Side-chain replacements in a nanobody against a bacterial EthD domain-containing protein

The surface this nanobody covered was a mostly helical patch of a bacterial EthD domain-containing protein. It mixed aliphatic side chains, a proline and glycines with the long arms of lysine and glutamine, and took in a leucine and a methionine from a strand. All structures and binding effects described here came from computation, not measurement.

Target sequence: MATLVALYKHPADPKAFDDYYTSTHAPLAKTLEGLRNYEISTGPVATPAGDSPYRLAAMLDFDSLDALKAALGSPHGQKVVGDLANFAQAGVDLLMFDTKPA

Starting nanobody: EVQLVESGGGLVKPGGSLRLSCAASGFTVEDYITAWFRQAPGKEREFVSKIDFDGSTNYADSVKGRFTISRDNAKNSLYLQMNSLRAEDTAVYYCARLSFLPELFGNIWGQGTLVTVSS

In silico complex, binder last:
Amino acid sequence: MATLVALYKHPADPKAFDDYYTSTHAPLAKTLEGLRNYEISTGPVATPAGDSPYRLAAMLDFDSLDALKAALGSPHGQKVVGDLANFAQAGVDLLMFDTKPA
Amino acid sequence: EVQLVESGGGLVKPGGSLRLSCAASGFTVEDYITAWFRQAPGKEREFVSKIDFDGSTNYADSVKGRFTISRDNAKNSLYLQMNSLRAEDTAVYYCARLSFLPELFGNIWGQGTLVTVSS
């Protein structure tokens, strides 16, 4: 198993960000080849000390890191990654790793 | 195997025109962002023009109004029409397939074709 974590920084216009993510970006990302599971945070993304620099956390699961990379490198995956420029101008941290049951 | 092969470079006088071609194999040009870059002697490779998935085009300010990017999906090819050429347009021109996250997926480059604008 492998996971892609997308940590979106606080945008200049949070309502526009949320609306675009829900109406446009998430529907595109749902059709990534090999996607097993796709979850997003609700409410604030917090730390034990309070606020974090992030507006939204997304977690996408795949069969392997190779499958994740193949999905992102595909023609559709490139369109999904490229769509970040339309709403995530404040930035996004992308993290990818293999997973196993703990 | 993914390849890009440029052609059409040459020597041209100032004010002249050239048309560069880029034949793509191993992928479909309309599925990716494709672009032209150039590199003059002693300078870093610089952006010239790109064409996005939906056919939208963008140009560097230095070439806007003089250069036109296009693609022919049936021939799986990318083109650069260069008009009103100037001495500063002298460079090796590269066709490219651009990737988002190029650190992970890389960009694909052709071998380059030399354009010399000189009297």

Residues are numbered sequentially along each chain, not by an antibody scheme. At the start, D31 and Y32 of the binder's CDR1 lay against target P75, and F53 of CDR2 rested on target Q78 and K79. In CDR3, F100 covered target Q78, V81 and G82, and its backbone hydrogen-bonded to that glutamine. Binder L101 met target V81 and L94, L104 met target K69 and M96, and F105 lay across target K69, L72 and G73.

1. The S99->V variant showed better predicted binding than the start and became the current lead. Serine at this CDR3 position had only grazed target Q78, whereas valine settled against it, and binder Y32 gained a hydrogen bond to the backbone of target G73. Valine's methyl groups probably suited the aliphatic stem of the glutamine, and its branching may have steadied the loop.

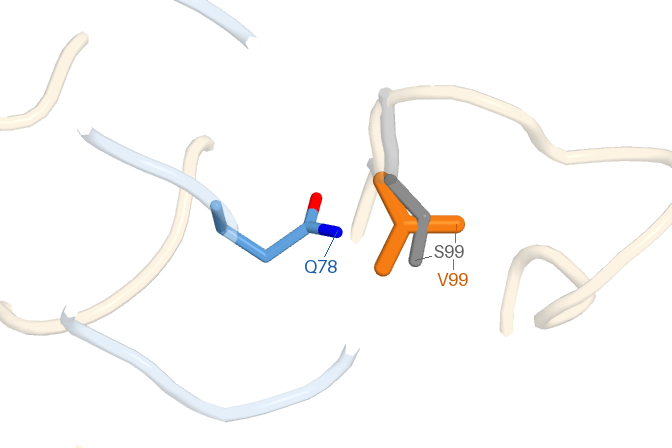
S99->V beside target Q78, with the old side chain in gray, the new one in orange and the target in blue. Only one of the repeated predictions is pictured each time, with dashes for its possible hydrogen bonds; the text goes by what most predictions agree on, which may be fewer bonds.

2. Grafting Y32->F + F53->S onto the current lead loosened its predicted grip. Lacking the hydroxyl, F32 lost the hydrogen bond to target G73, though it touched target P75 and Q78. Serine at 53 kept none of the old ring's contact with target Q78 and K79. Either loss could have been responsible.

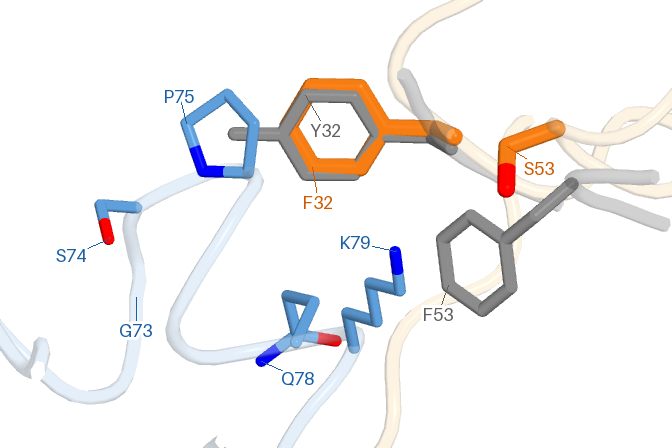
Y32->F + F53->S with target G73, S74, P75, Q78 and K79.

3. For the F100->T variant, the computed affinity declined sharply. The nanobody could no longer be placed reliably, so there were no new contacts to read. Phenylalanine had covered target Q78, V81 and G82. A helical glycine leaves a shallow hollow that a flat ring can fill, and threonine was probably too short to do so.

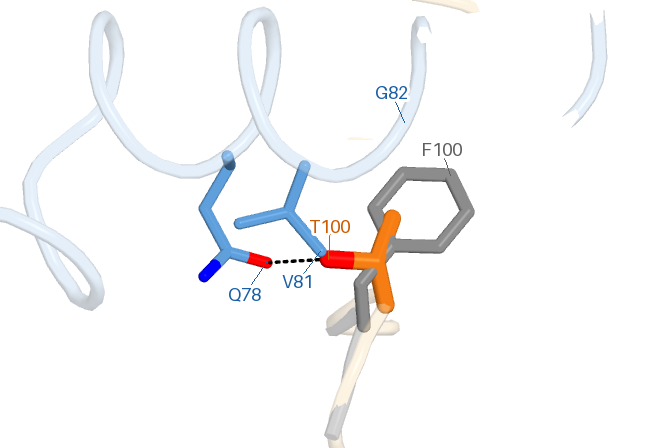
F100->T with target Q78, V81 and G82.

4. The V99->S + F105->Q variant showed far poorer predicted binding, with no trustworthy bound arrangement. It gave up the valine against target Q78 and put a polar amide where a ring had covered target K69, L72 and G73. Serine was already the weaker choice at 99, and losing the ring probably added to the damage.

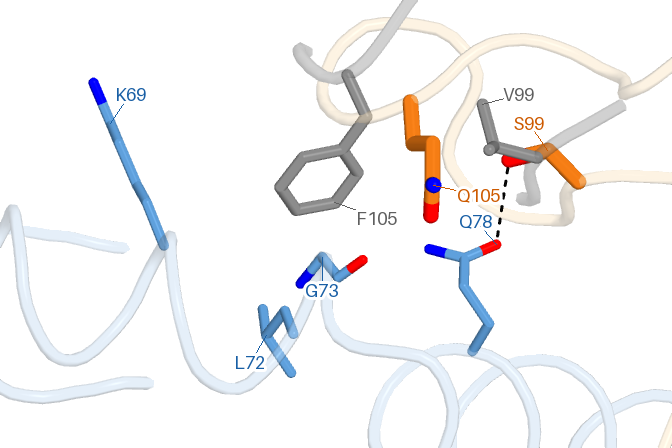
V99->S + F105->Q with target K69, L72, G73 and Q78.

5. Adding E30->D + V99->T to the current lead weakened its modelled hold. Neither acid at binder position 30 made lasting contact with the target, while threonine still lay against target Q78. Threonine has nearly valine's shape but trades a methyl for a hydroxyl, which made it the likelier cause, though this pair could not establish that.

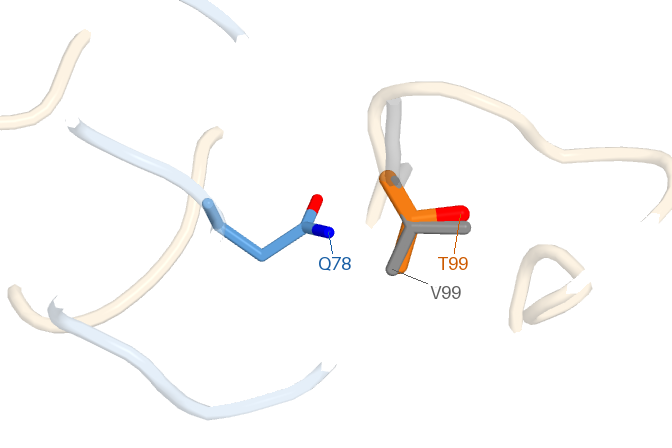
The V99->T replacement next to target Q78.

6. For S56->N + V99->T, the expected affinity declined. Binder position 56, in CDR2, had no stable contact before or after. T99 again touched target Q78, and this time binder Y32 lost its hydrogen bond to target G73. The threonine shared with the previous round pointed toward position 99.

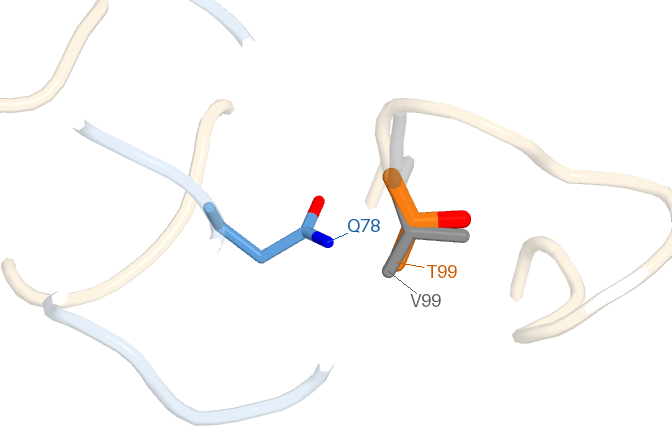
V99->T and the neighbouring target Q78.

7. The Y32->F + F100->I variant showed much poorer computed binding and could not be positioned with confidence. It removed both the hydroxyl that had bonded to target G73 and the ring over target Q78, V81 and G82. Together with round 3, this suggested that a branched side chain, even a nonpolar one, was a poor substitute at 100, although F32 may have contributed.

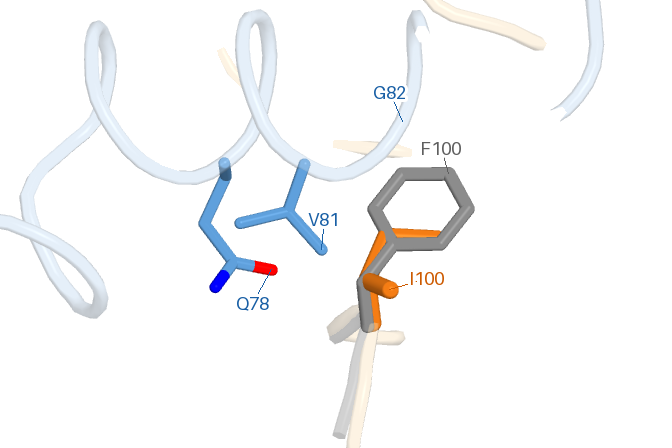
F100->I with target Q78, V81 and G82.

8. Grafting Y32->W + F100->Y onto the current lead improved its predicted grip, and both replacements were carried forward. W32 stayed on target P75 without the hydrogen bond to target G73, while Y100 kept the phenylalanine's contacts, including the backbone bond to target Q78. Binder L101 lost touch with target L94. These contacts did not explain the gain, though a broad indole may cover a proline ring better than tyrosine does.

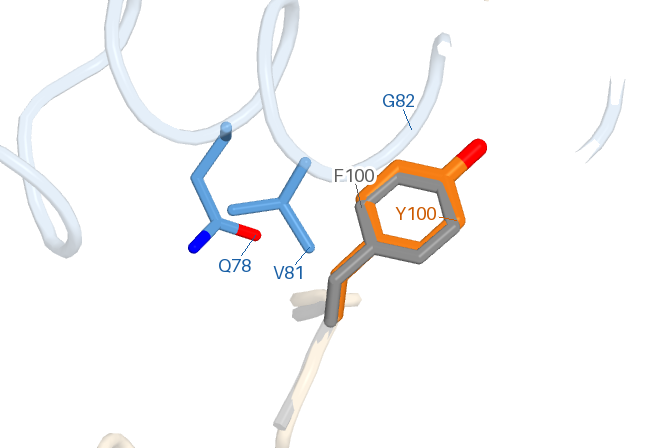
F100->Y with target Q78, V81 and G82.

9. For the W32->Y + F53->M variant, the modelled affinity fell. Tyrosine restored the hydrogen bond to target G73 and stayed on target P75, and methionine reached target Q78 and K79 as phenylalanine had. The recovered bond apparently did not make up for a smaller ring at 32, a flexible chain at 53, or both.

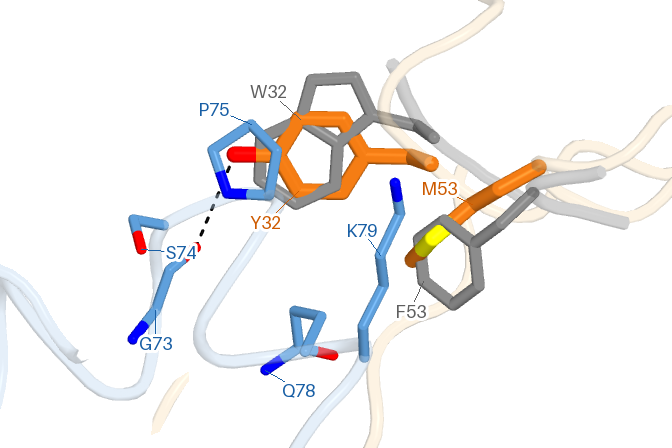
W32->Y + F53->M with target G73, S74, P75, Q78 and K79.

10. The V99->T variant showed poorer predicted binding. Here threonine stood alone, so the loss was its own, even though contact with target Q78 persisted. A hydroxyl pays a price for leaving water unless it finds a new partner, and that cost plausibly lay behind rounds 5 and 6 as well.

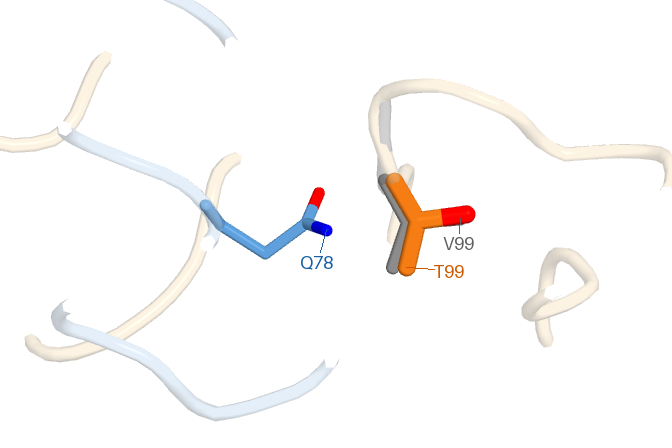
V99->T shown with target Q78.

11. Putting V99->N + L101->Y into the current lead loosened its computed grip. Asparagine still met target Q78, and tyrosine extended the leucine's contact with target V81 to include L94. A polar group at 99 may again have been costly, but its effect could not be separated from that of the bulkier residue at 101.

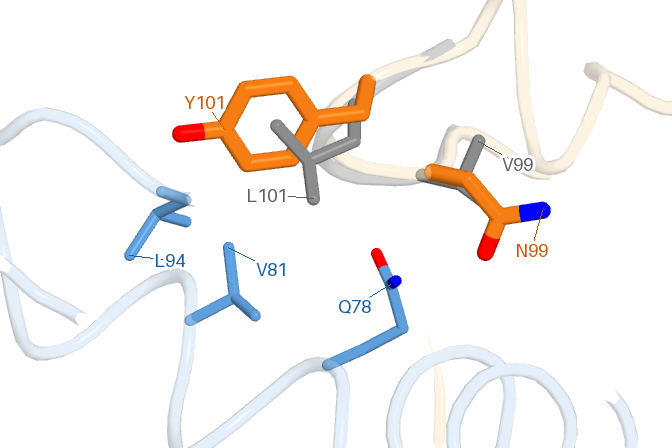
V99->N + L101->Y with target Q78, V81 and L94.

12. For Y100->F, the predicted affinity held about steady, and the current lead kept its tyrosine. Both residues covered target Q78, V81 and G82 and made the same backbone hydrogen bond, so the hydroxyl seemed dispensable. By inference, the gain in round 8 came mainly from binder W32.

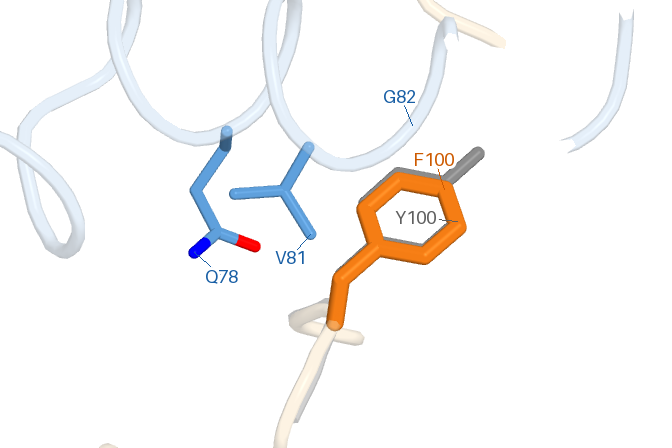
Y100->F with target Q78, V81 and G82.

13. The Y100->L + F105->T variant showed far poorer modelled binding, and no dependable complex emerged. Both CDR3 rings were gone, one from target Q78, V81 and G82, the other from target K69, L72 and G73. Each had lain over a glycine, where smaller side chains presumably fitted poorly, but their shares of the loss remained unknown.

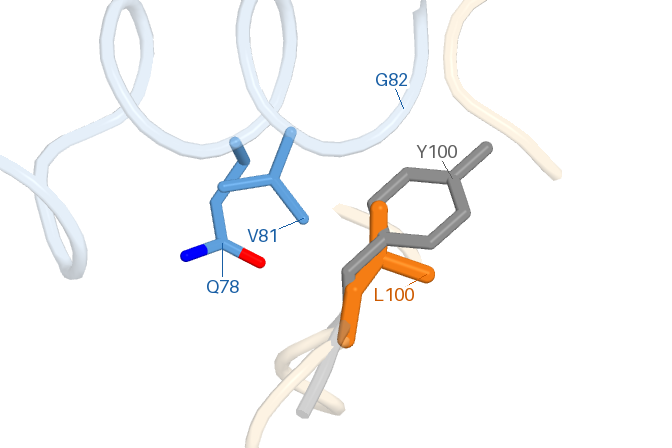
Y100->L with target Q78, V81 and G82.

14. Grafting V99->T + Y100->F onto the current lead weakened its expected hold. T99 remained against target Q78, and F100 preserved the contacts with target Q78, V81 and G82. Since phenylalanine alone had been about neutral and threonine alone unfavorable, the threonine most likely accounted for the decline.

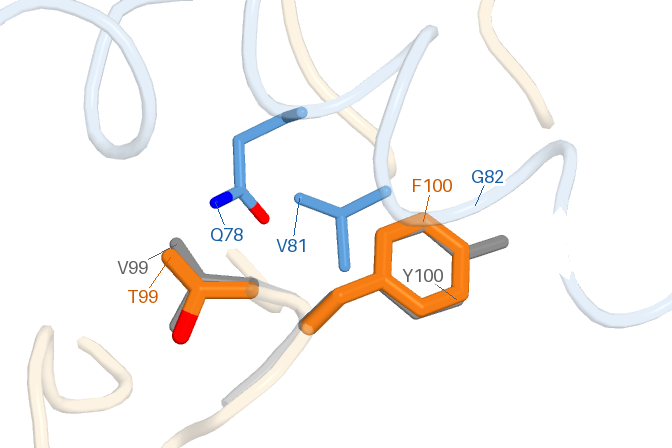
V99->T + Y100->F with target Q78, V81 and G82.

15. For the V99->Y + L101->F variant, the computed affinity dropped steeply. Tyrosine reached target G73 as well as Q78, and phenylalanine reached target L94 as well as V81, so lost contact was no explanation. The added rings may have crowded CDR3 or strained its conformation. As in round 11, reaching target L94 did not ensure a better design.

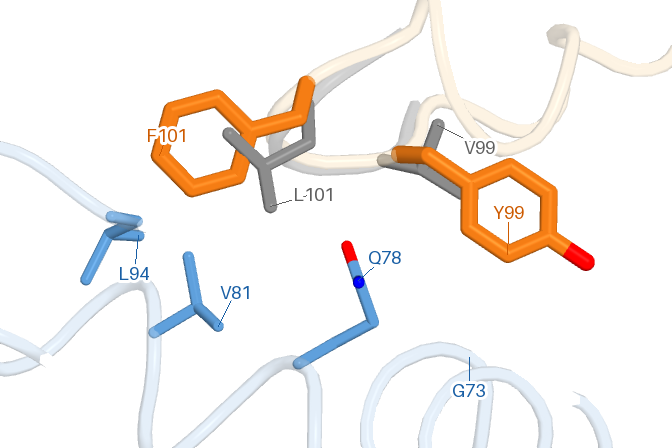
V99->Y + L101->F with target G73, Q78, V81 and L94.

16. The D31->E + F53->W variant showed better predicted binding and became the current lead. Glutamate stayed against target P75 with the same charge and an extra methylene. Tryptophan lay on target K79 but gave up the phenylalanine's contact with target Q78. An indole is a good partner for a lysine's long side chain, and the longer acid may have fitted more comfortably, but neither replacement was tried alone.

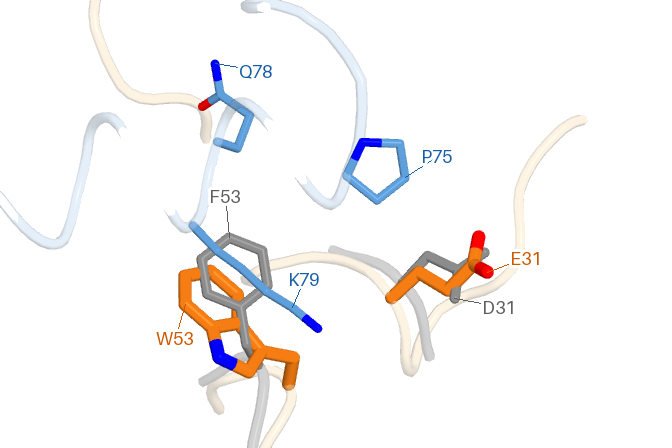
D31->E + F53->W with target P75, Q78 and K79.

17. Bringing W32->F + F105->W into the current lead greatly loosened its predicted grip. F32 still touched target P75, while W105 kept target K69, L72 and G73 and added a hydrogen bond to that lysine's backbone. The contacts offered no reason for so large a loss. The smaller ring may have covered the proline less well, or the indole may have been too bulky at 105.

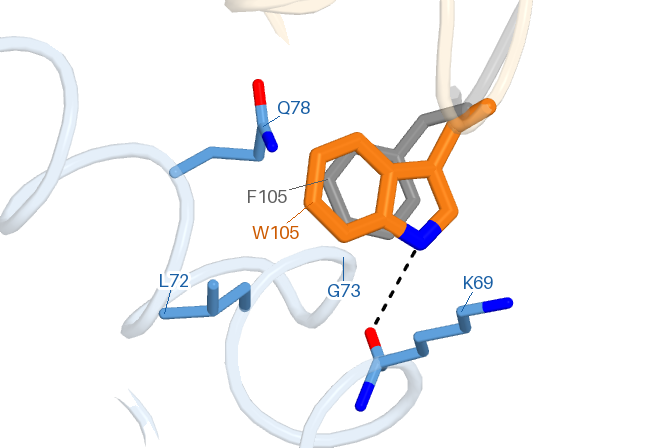
F105->W with target K69, L72, G73 and Q78.

The best design overall was the lead from round 16, carrying D31->E + Y32->W + F53->W + S99->V + F100->Y. It was predicted to bind far better than the start, and its interface was modelled with confidence.

Final nanobody: EVQLVESGGGLVKPGGSLRLSCAASGFTVEEWITAWFRQAPGKEREFVSKIDWDGSTNYADSVKGRFTISRDNAKNSLYLQMNSLRAEDTAVYYCARLVYLPELFGNIWGQGTLVTVSS

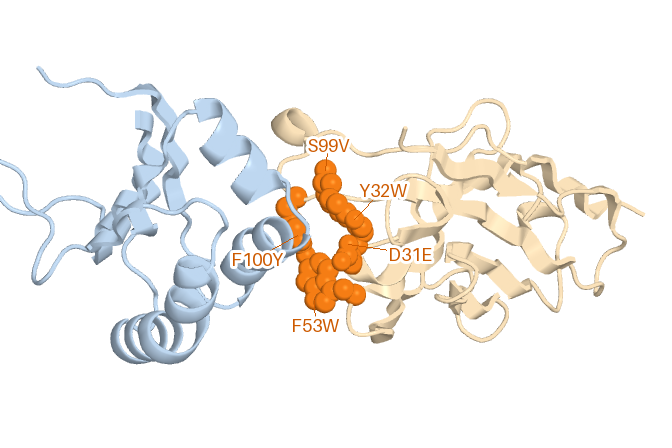
The final complex, with the target in pale blue, the binder in pale orange and the side chains that differ from the start as orange spheres.

Against this target, the predictions favored aromatic and aliphatic side chains fitted closely to the helical surface. In the binder's CDR3, they preferred phenylalanine or tyrosine at 100 over target Q78, V81 and G82, and a compact, nonpolar valine at 99 against target Q78. Phenylalanine at 105, over target K69, L72 and G73, also looked important: every variant replacing it fared far worse, though always alongside a second change. Binder L101 and L104 completed the patch, the former varied only in pairs and the latter never. In the other loops, the predictions favored tryptophan at 32 on target P75 and, taken together, glutamate at 31 beside that proline and tryptophan at 53 on target K79. They argued against polar residues at 99, nonaromatic ones at 100 or 105, and large rings at both 99 and 101, and against assuming that an extra contact or hydrogen bond makes a better binder.